# Mutating a nanobody against a DUF721 domain-containing protein

The target was a DUF721 domain-containing protein from a Planctomycetota bacterium, and the site was a mostly helical patch of its surface.

Target sequence: MDSSRHGNPVLVREYISRLLHQRGWTRTSEYRAVFSAWERTIPESIAKRSKPVSFRSGRLIVVVSSAPLLDELRCFRSSEFLNLLNSDLGSHPESRNVVVQKLVFKSA

Starting nanobody: QVQLVESVGGLVQPGDSLRLSCAASGPGYILEHLAWFRQVPGKEREFVSHIDPGGKPYYADSVEGRFTISRDSAKRTVYLQMNTLAPEDTAAYYCAAKYKSENSNNDDNYQVSWGQGTLVTVSS

In silico complex, binder last:
Amino acid sequence: MDSSRHGNPVLVREYISRLLHQRGWTRTSEYRAVFSAWERTIPESIAKRSKPVSFRSGRLIVVVSSAPLLDELRCFRSSEFLNLLNSDLGSHPESRNVVVQKLVFKSA
Amino acid sequence: QVQLVESVGGLVQPGDSLRLSCAASGPGYILEHLAWFRQVPGKEREFVSHIDPGGKPYYADSVEGRFTISRDSAKRTVYLQMNTLAPEDTAAYYCAAKYKSENSNNDDNYQVSWGQGTLVTVSS
Repeated sequence: MDSSRHGNPVLVREYISRLLHQRGWTRTSEYRAVFSAWERTIPESIAKRSKPVSFRSGRLIVVVSSAPLLDELRCFRSSEFLNLLNSDLGSHPESRNVVVQKLVFKSA
Repeated sequence: QVQLVESVGGLVQPGDSLRLSCAASGPGYILEHLAWFRQVPGKEREFVSHIDPGGKPYYADSVEGRFTISRDSAKRTVYLQMNTLAPEDTAAYYCAAKYKSENSNNDDNYQVSWGQGTLVTVSS
């Protein structure tokens, strides 16, 4: 009797787990990991006045409540913060395959 | 790469004025945005002022009305005129530039450089 047909409980569980990871679980984990990395790495004074709202196709969109801060982030800090985020993501096993390709800052 | 060198800062008394300058080197680059930031040891780097490619200035609330940013495109230099200095203005001041290659039309090729910083001390 082939165990794959009759459902060894461990094998079926592994198959379902792989499907869930491929179909959507991984995407949920990715944006949570990225949002957590934002909170861990971005200076507190900036994190309090900003909110990551979307991570799709490698683009992290962050809404910023202050026009002067928006200008600062867009003009001078984007590359710096992108590097901080990706370094932090790479240092954690659960997110080492997650990469932020672009930071996009928008007004609230 | 653009290299930025700030002028020597100084030790001044409350109410004094001081003018900082920052000269950019590195031929072949267009300086688009220029800014000043400051940092008190042990604290986060803080935005002070920015001047955009069109010459429009921007200021942090804490310095608006007292500080004036300007630029001289021919000298590739940004200035910060600091008036009515107070002890809370004591910090290392850094200039920053966002720039691109003269031969680039691609907005994705911008780079940012920072100066080494210059200390301004306002005695109490």

All structures were predicted, and every effect on binding came from a calculated interface score rather than from an experiment. Numbering is sequential along each chain, without an antibody numbering scheme.

In the starting model, target F76 lay among binder H33, A35, F37, H50, A96 and V112. Binder H50 and K98 hydrogen bonded to target D71 and the R74 backbone, respectively. From the nanobody's framework, F37 and F47 met target E72, F37 and W114 met target R77, and E44 reached target P43, E44 and S45. Each trial was made from the best design so far, called the parent, and compared with it.

## Trial 1: A35V

Binder A35, in CDR1, rested against target F76 and was changed to valine. The calculation strongly disfavored the mutation, and the parent was kept. No reliable complex emerged, so there were no new contacts to read. Valine's two extra methyl groups probably found too little room beside the ring.

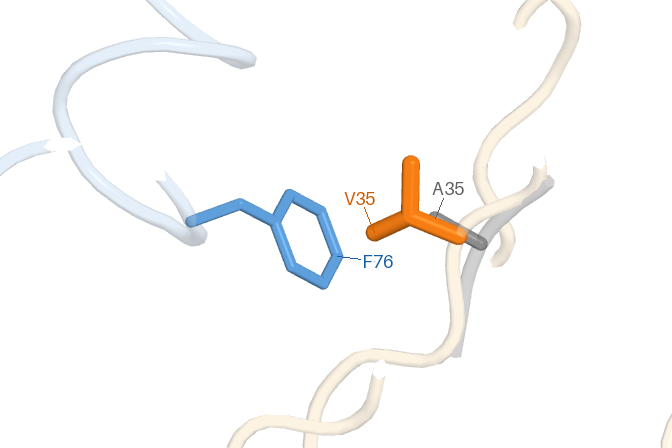
A35V overlaid on the parent's pose, with the old side chain in gray, the new one in orange and target F76 in blue. These views use one predicted model apiece and draw its polar contacts as dashes; some don't hold up in repeat predictions, and the text doesn't count them.

## Trial 2: A35L, Y58E, V112P

Binder A35 and V112 (CDR3) both touched target F76, while Y58 (CDR2) had no consistent partner. The variant was far inferior by the score and was dropped. Its placement was uncertain. Leucine may have crowded F76, or proline, which lacks a backbone NH, may have distorted CDR3.

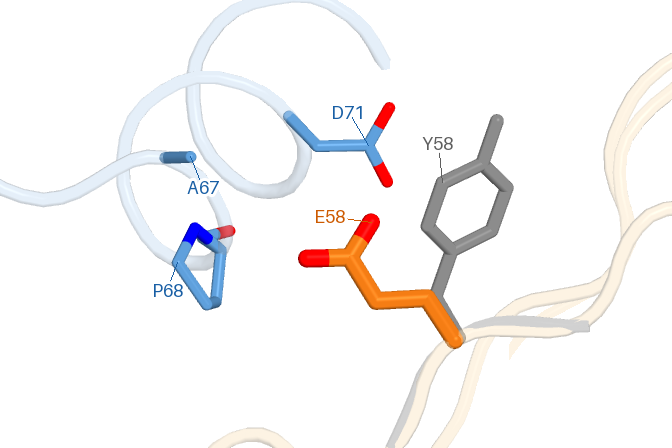
Y58E on the parent's pose, near target A67, P68 and D71.

## Trial 3: A35D

Aspartate replaced binder A35, whose methyl group lay against target F76. This was predicted to impair binding severely, so alanine stayed. The complex could not be modelled with confidence. Aspartate likely paid twice, for its larger size and for bringing a charge out of water beside a nonpolar ring.

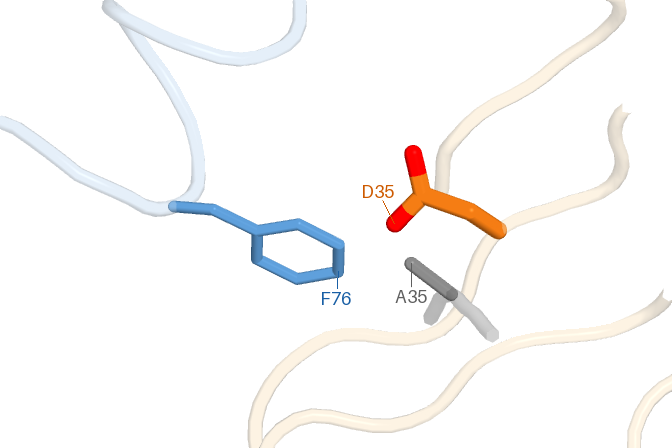
A35D beside target F76.

## Trial 4: A35K, A97P, V112P

Two binder contacts with target F76, A35 and V112, were mutated along with A97, a CDR3 residue without a lasting target contact. The score put the variant far below the parent, and no dependable binding mode appeared. A long, charged lysine beside F76 and two prolines constraining CDR3 were both plausible causes.

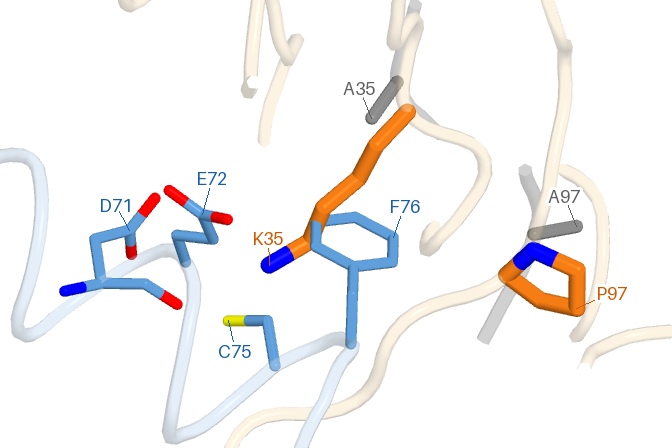
A35K and A97P on the parent's pose, with target D71, E72, C75 and F76.

## Trial 5: H50L, A96V, K98E

Binder H50 (CDR2) hydrogen bonded to target D71 and, like A96 (CDR3), touched F76. Binder K98 (CDR3) bonded to the target R74 backbone and lay along C75. Replacing all three was heavily disfavored, leaving no trustworthy complex. Neither a leucine nor a charged glutamate side chain can donate a hydrogen bond, so both polar links were probably lost.

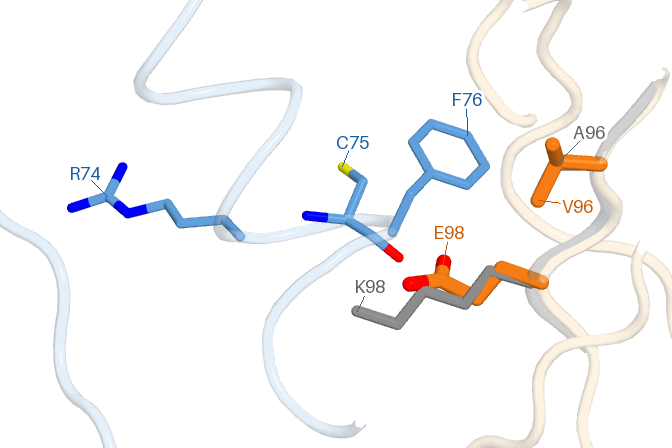
K98E and A96V superposed on the parent's pose, with target R74, C75 and F76.

## Trial 6: A35F, A96E, A97P

This trial replaced three binder alanines: A35 and A96, which flanked target F76, and A97, which made no regular contact. Predicted binding fell sharply, and the orientation of the nanobody was unresolved. An added ring and a carboxylate may have taken the space that F76 needed, although the proline could also have contributed.

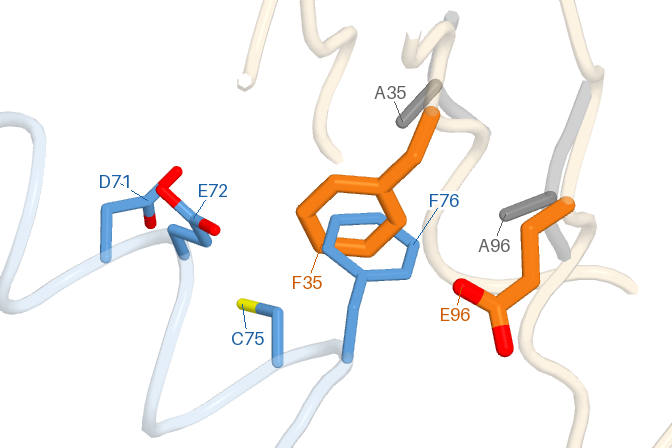
A35F and A96E on the parent's pose, with target D71, E72, C75 and F76.

## Trial 7: A35F, Y58M, A96L

Here the two binder alanines against target F76 became large hydrophobic residues, and the unengaged Y58 became methionine. The calculation favored the parent by a wide margin. The variant had no credible placement, which suggested that extra nonpolar surface was of little use without space to hold it.

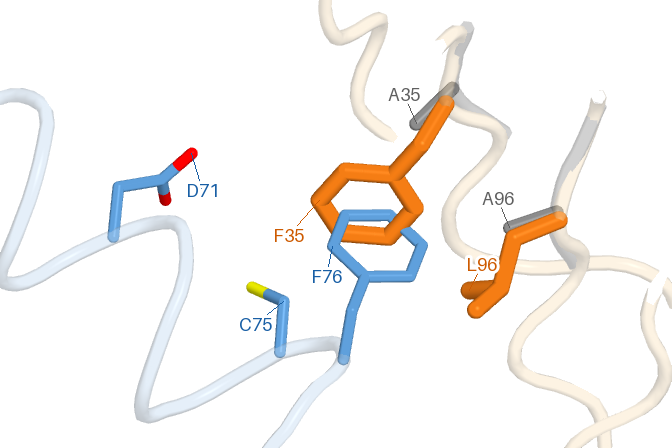
A35F and A96L overlaid on the parent's pose, with target D71, C75 and F76.

## Trial 8: H33L, H50D, K98W

Binder H33, in CDR1, touched target C75 and F76. It was mutated together with H50 and K98, the partners of target D71 and the R74 backbone. By the score this design was much inferior, and it was discarded. No convincing complex formed in the prediction. Repulsion between the new aspartate and target D71 was one possible reason, and tryptophan's bulk another.

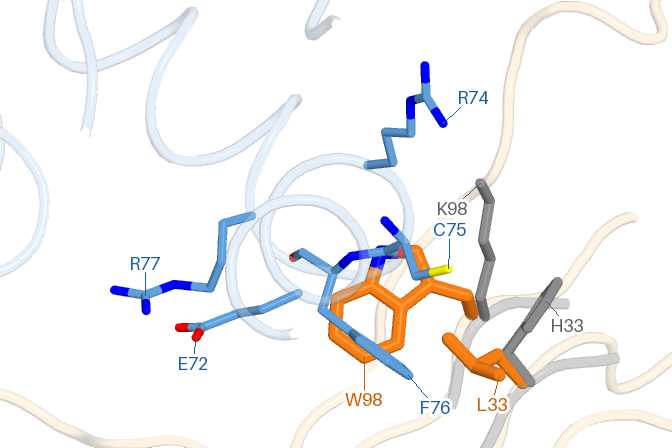
H33L and K98W on the parent's pose, with target R74, C75, F76 and R77.

## Trial 9: L34I, A35S, H50Q

Binder L34 (CDR1) only grazed target F76, whereas A35 and H50 sat against it, with H50 also bonding to target D71. The three mutations were predicted to impair binding greatly and were not kept. The interface could not be read reliably. Even serine may have been too large or polar at position 35, and glutamine lacked histidine's flat ring.

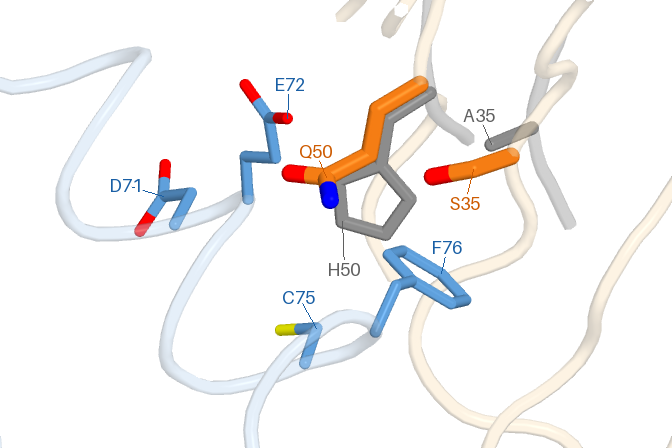
H50Q and A35S with target D71, E72, C75 and F76.

## Trial 10: H33N, A35L, H50K

All three mutated binder residues had bordered target F76, with the histidines also reaching C75 and D71. The calculation came out strongly against the set and gave no settled pose. Lysine could in principle have paired with target D71, but any such benefit was probably outweighed by reshaping so much of the pocket around F76.

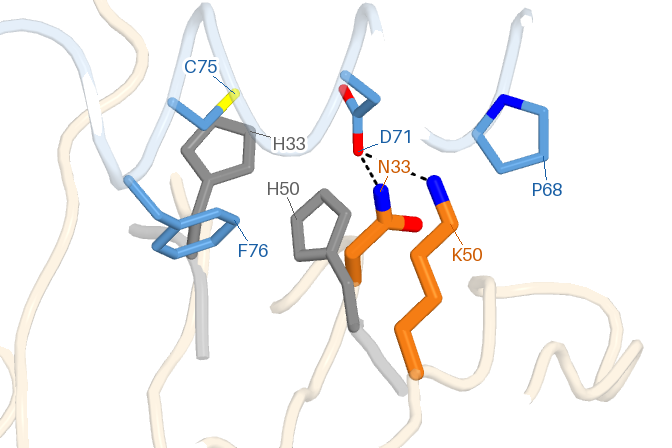
H50K and H33N near target P68, D71, C75 and F76.

## Trial 11: H33I, L34Y, H50L

Aliphatic side chains replaced the binder histidines facing target D71, C75 and F76, and tyrosine replaced L34, which barely reached F76. The parent remained far superior by the score. Without a reliable model of the variant, the cause stayed open; candidates included losing the bond to D71 and disturbing the nanobody's own packing with tyrosine.

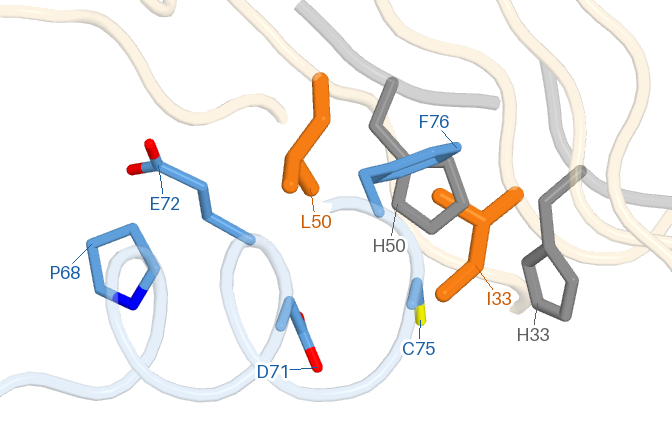
H50L and H33I with target D71, E72, C75 and F76.

## Trial 12: K98Y, N105D, Y110G

Of these binder CDR3 residues, only K98 had steady contacts, with target C75 and the R74 backbone. The variant was disfavored by the calculation and set aside.

Y98 still touched C75 but made no hydrogen bond to R74, and binder W114 lost target R77. Binder H50 gained packing against target D71, and Y58 against P68. Those gains apparently failed to repay the losses, though the tyrosine could not be blamed alone.

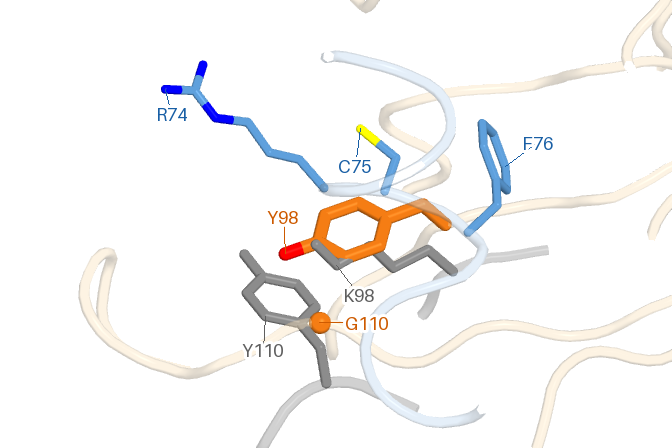
K98Y and Y110G with target R74, C75 and F76.

## Trial 13: H33M

Binder H33, which lay against target C75 and F76, was changed to methionine alone. A large loss of binding was predicted, and histidine was retained. No trustworthy interface remained to inspect. Perhaps a long, flexible, nonpolar chain fitted this edge of the pocket poorly.

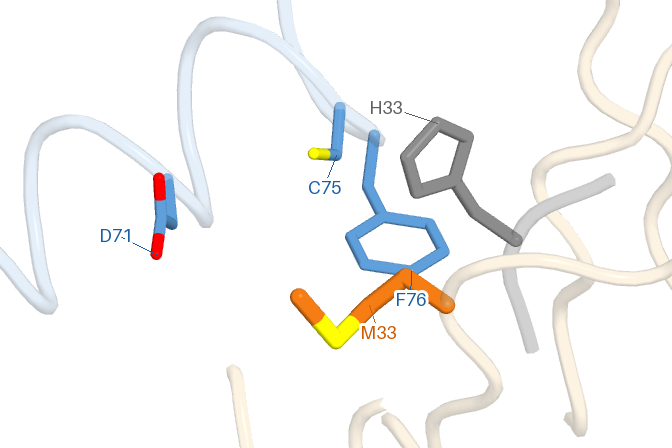
H33M beside target D71, C75 and F76.

## Trial 14: Y58L, K98L, V112M

Binder Y58 had no stable contact, K98 engaged target R74 and C75, and V112 touched target F76. Mutating them together proved far inferior by the score, so the starting design was still the parent. The docking was uncertain. Leucine could not reproduce lysine's hydrogen bond, and methionine may have crowded F76.

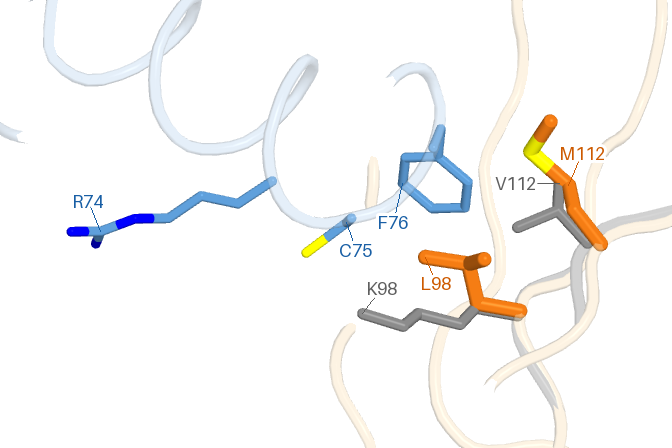
K98L and V112M on the parent's pose, with target R74, C75 and F76.

## Trial 15: Y58T, Y99A, N106Q

Binder Y58 in CDR2 and Y99 and N106 in CDR3 all lacked persistent target contacts. Their replacement was predicted to improve binding, and this variant became the parent.

T58 now rested on target P68, while A99 and Q106 remained unengaged. Binder H50 added packing against target D71, and binder E44 added a hydrogen bond to the target S45 backbone. The shorter threonine may have let the surfaces settle closer, but indirect effects of the CDR3 mutations could not be excluded.

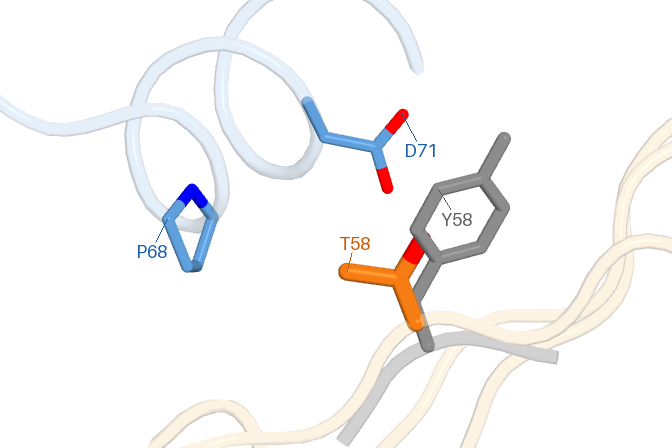
Y58T with target P68 and D71.

## Trial 16: H33S, P53S, E102Q

Binder H33 touched target C75 and F76, while P53 (CDR2) and E102 (CDR3) had no regular partners. The calculation favored the variant, and all three mutations were carried forward.

S33 kept the F76 contact and gave up C75, which binder H50 picked up. Binder T58 also reached target D71, whereas S53 and Q102 made no steady contact. A small residue at 33 may have given its neighbors room that methionine had not, although serine was never tested alone.

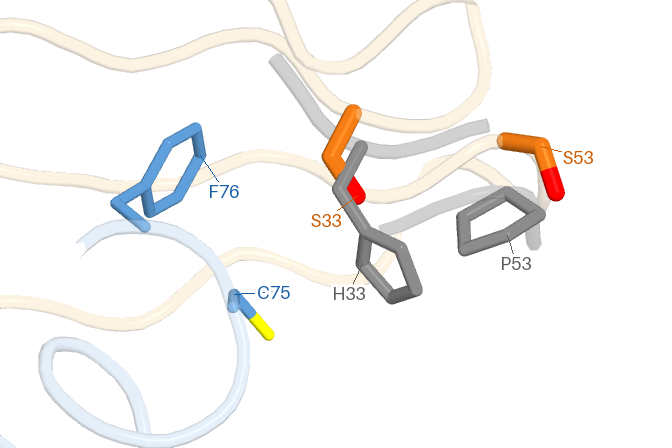
H33S and P53S with target C75 and F76.

## Trial 17: A35V

Binder A35, still against target F76, was again mutated to valine, now with serine at 33. The result was far inferior to the parent by the score and was dropped. Once more no reliable complex was found, suggesting that the intervening mutations had made no room for a branched side chain here.

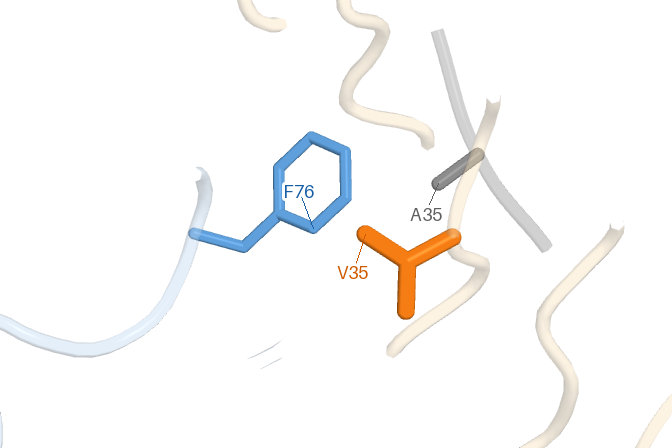
A35V laid over the parent's pose, beside target F76.

## Trial 18: A35G

Glycine removed the methyl group through which binder A35 met target F76. This design was superior by the score and was kept.

G35 only brushed F76, and binder T58 lost its contact with target P68, so the contacts did not explain the gain. One reading, consistent with every larger residue tried here, was that even alanine had slightly hindered the seating of the ring.

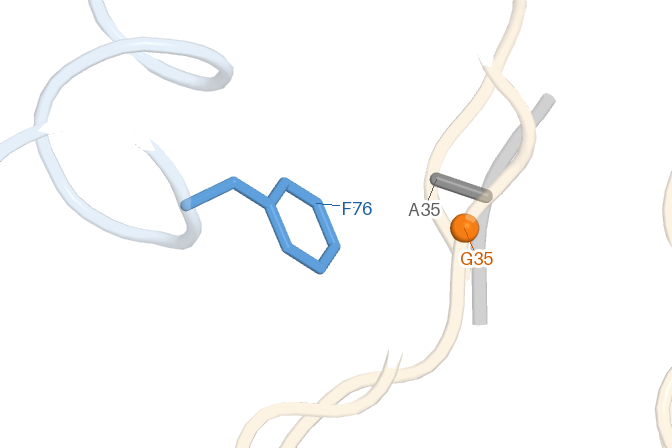
A35G next to target F76.

## The final design and what the predictions favored

The best design came from trial 18 and carried H33S, A35G, P53S, Y58T, Y99A, E102Q and N106Q. It was far superior to the start by the score, with a confidently predicted interface.

Final nanobody: QVQLVESVGGLVQPGDSLRLSCAASGPGYILESLGWFRQVPGKEREFVSHIDSGGKPTYADSVEGRFTISRDSAKRTVYLQMNTLAPEDTAAYYCAAKAKSQNSNQDDNYQVSWGQGTLVTVSS

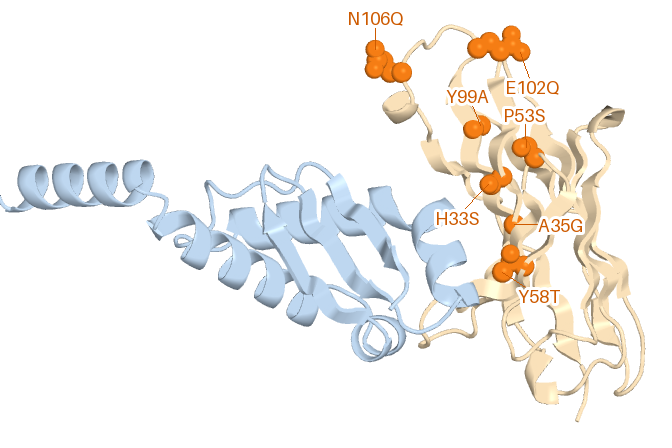
The whole final complex, with the target in pale blue, the binder in pale orange and the side chains that differ from the start as orange spheres.

Above all, the predictions favored room for target F76, in a pocket lined by binder S33, F37, H50, A96 and V112. The clearest evidence was at binder position 35, where single mutations ranked glycine above alanine, and alanine far above valine or aspartate. Small hydroxyl-bearing residues at 33 and 58 were favored too, though only within groups of mutations.

Around the pocket, the favored design kept H50, which hydrogen bonded to target D71 and touched C75, and K98, which lay against target C75 but no longer showed its bond to R74. Every variant replacing either was disfavored, always with other mutations present. The binder's aromatic F37 and F47 together covered target P68, E72 and R77, and its acidic E44 hydrogen bonded to the target E44 backbone and S45. These framework positions were never varied.

The predictions argued against bulk or charge at binder position 35 and methionine at 33. Less directly, they argued against larger residues at 96 and prolines at 97 or 112.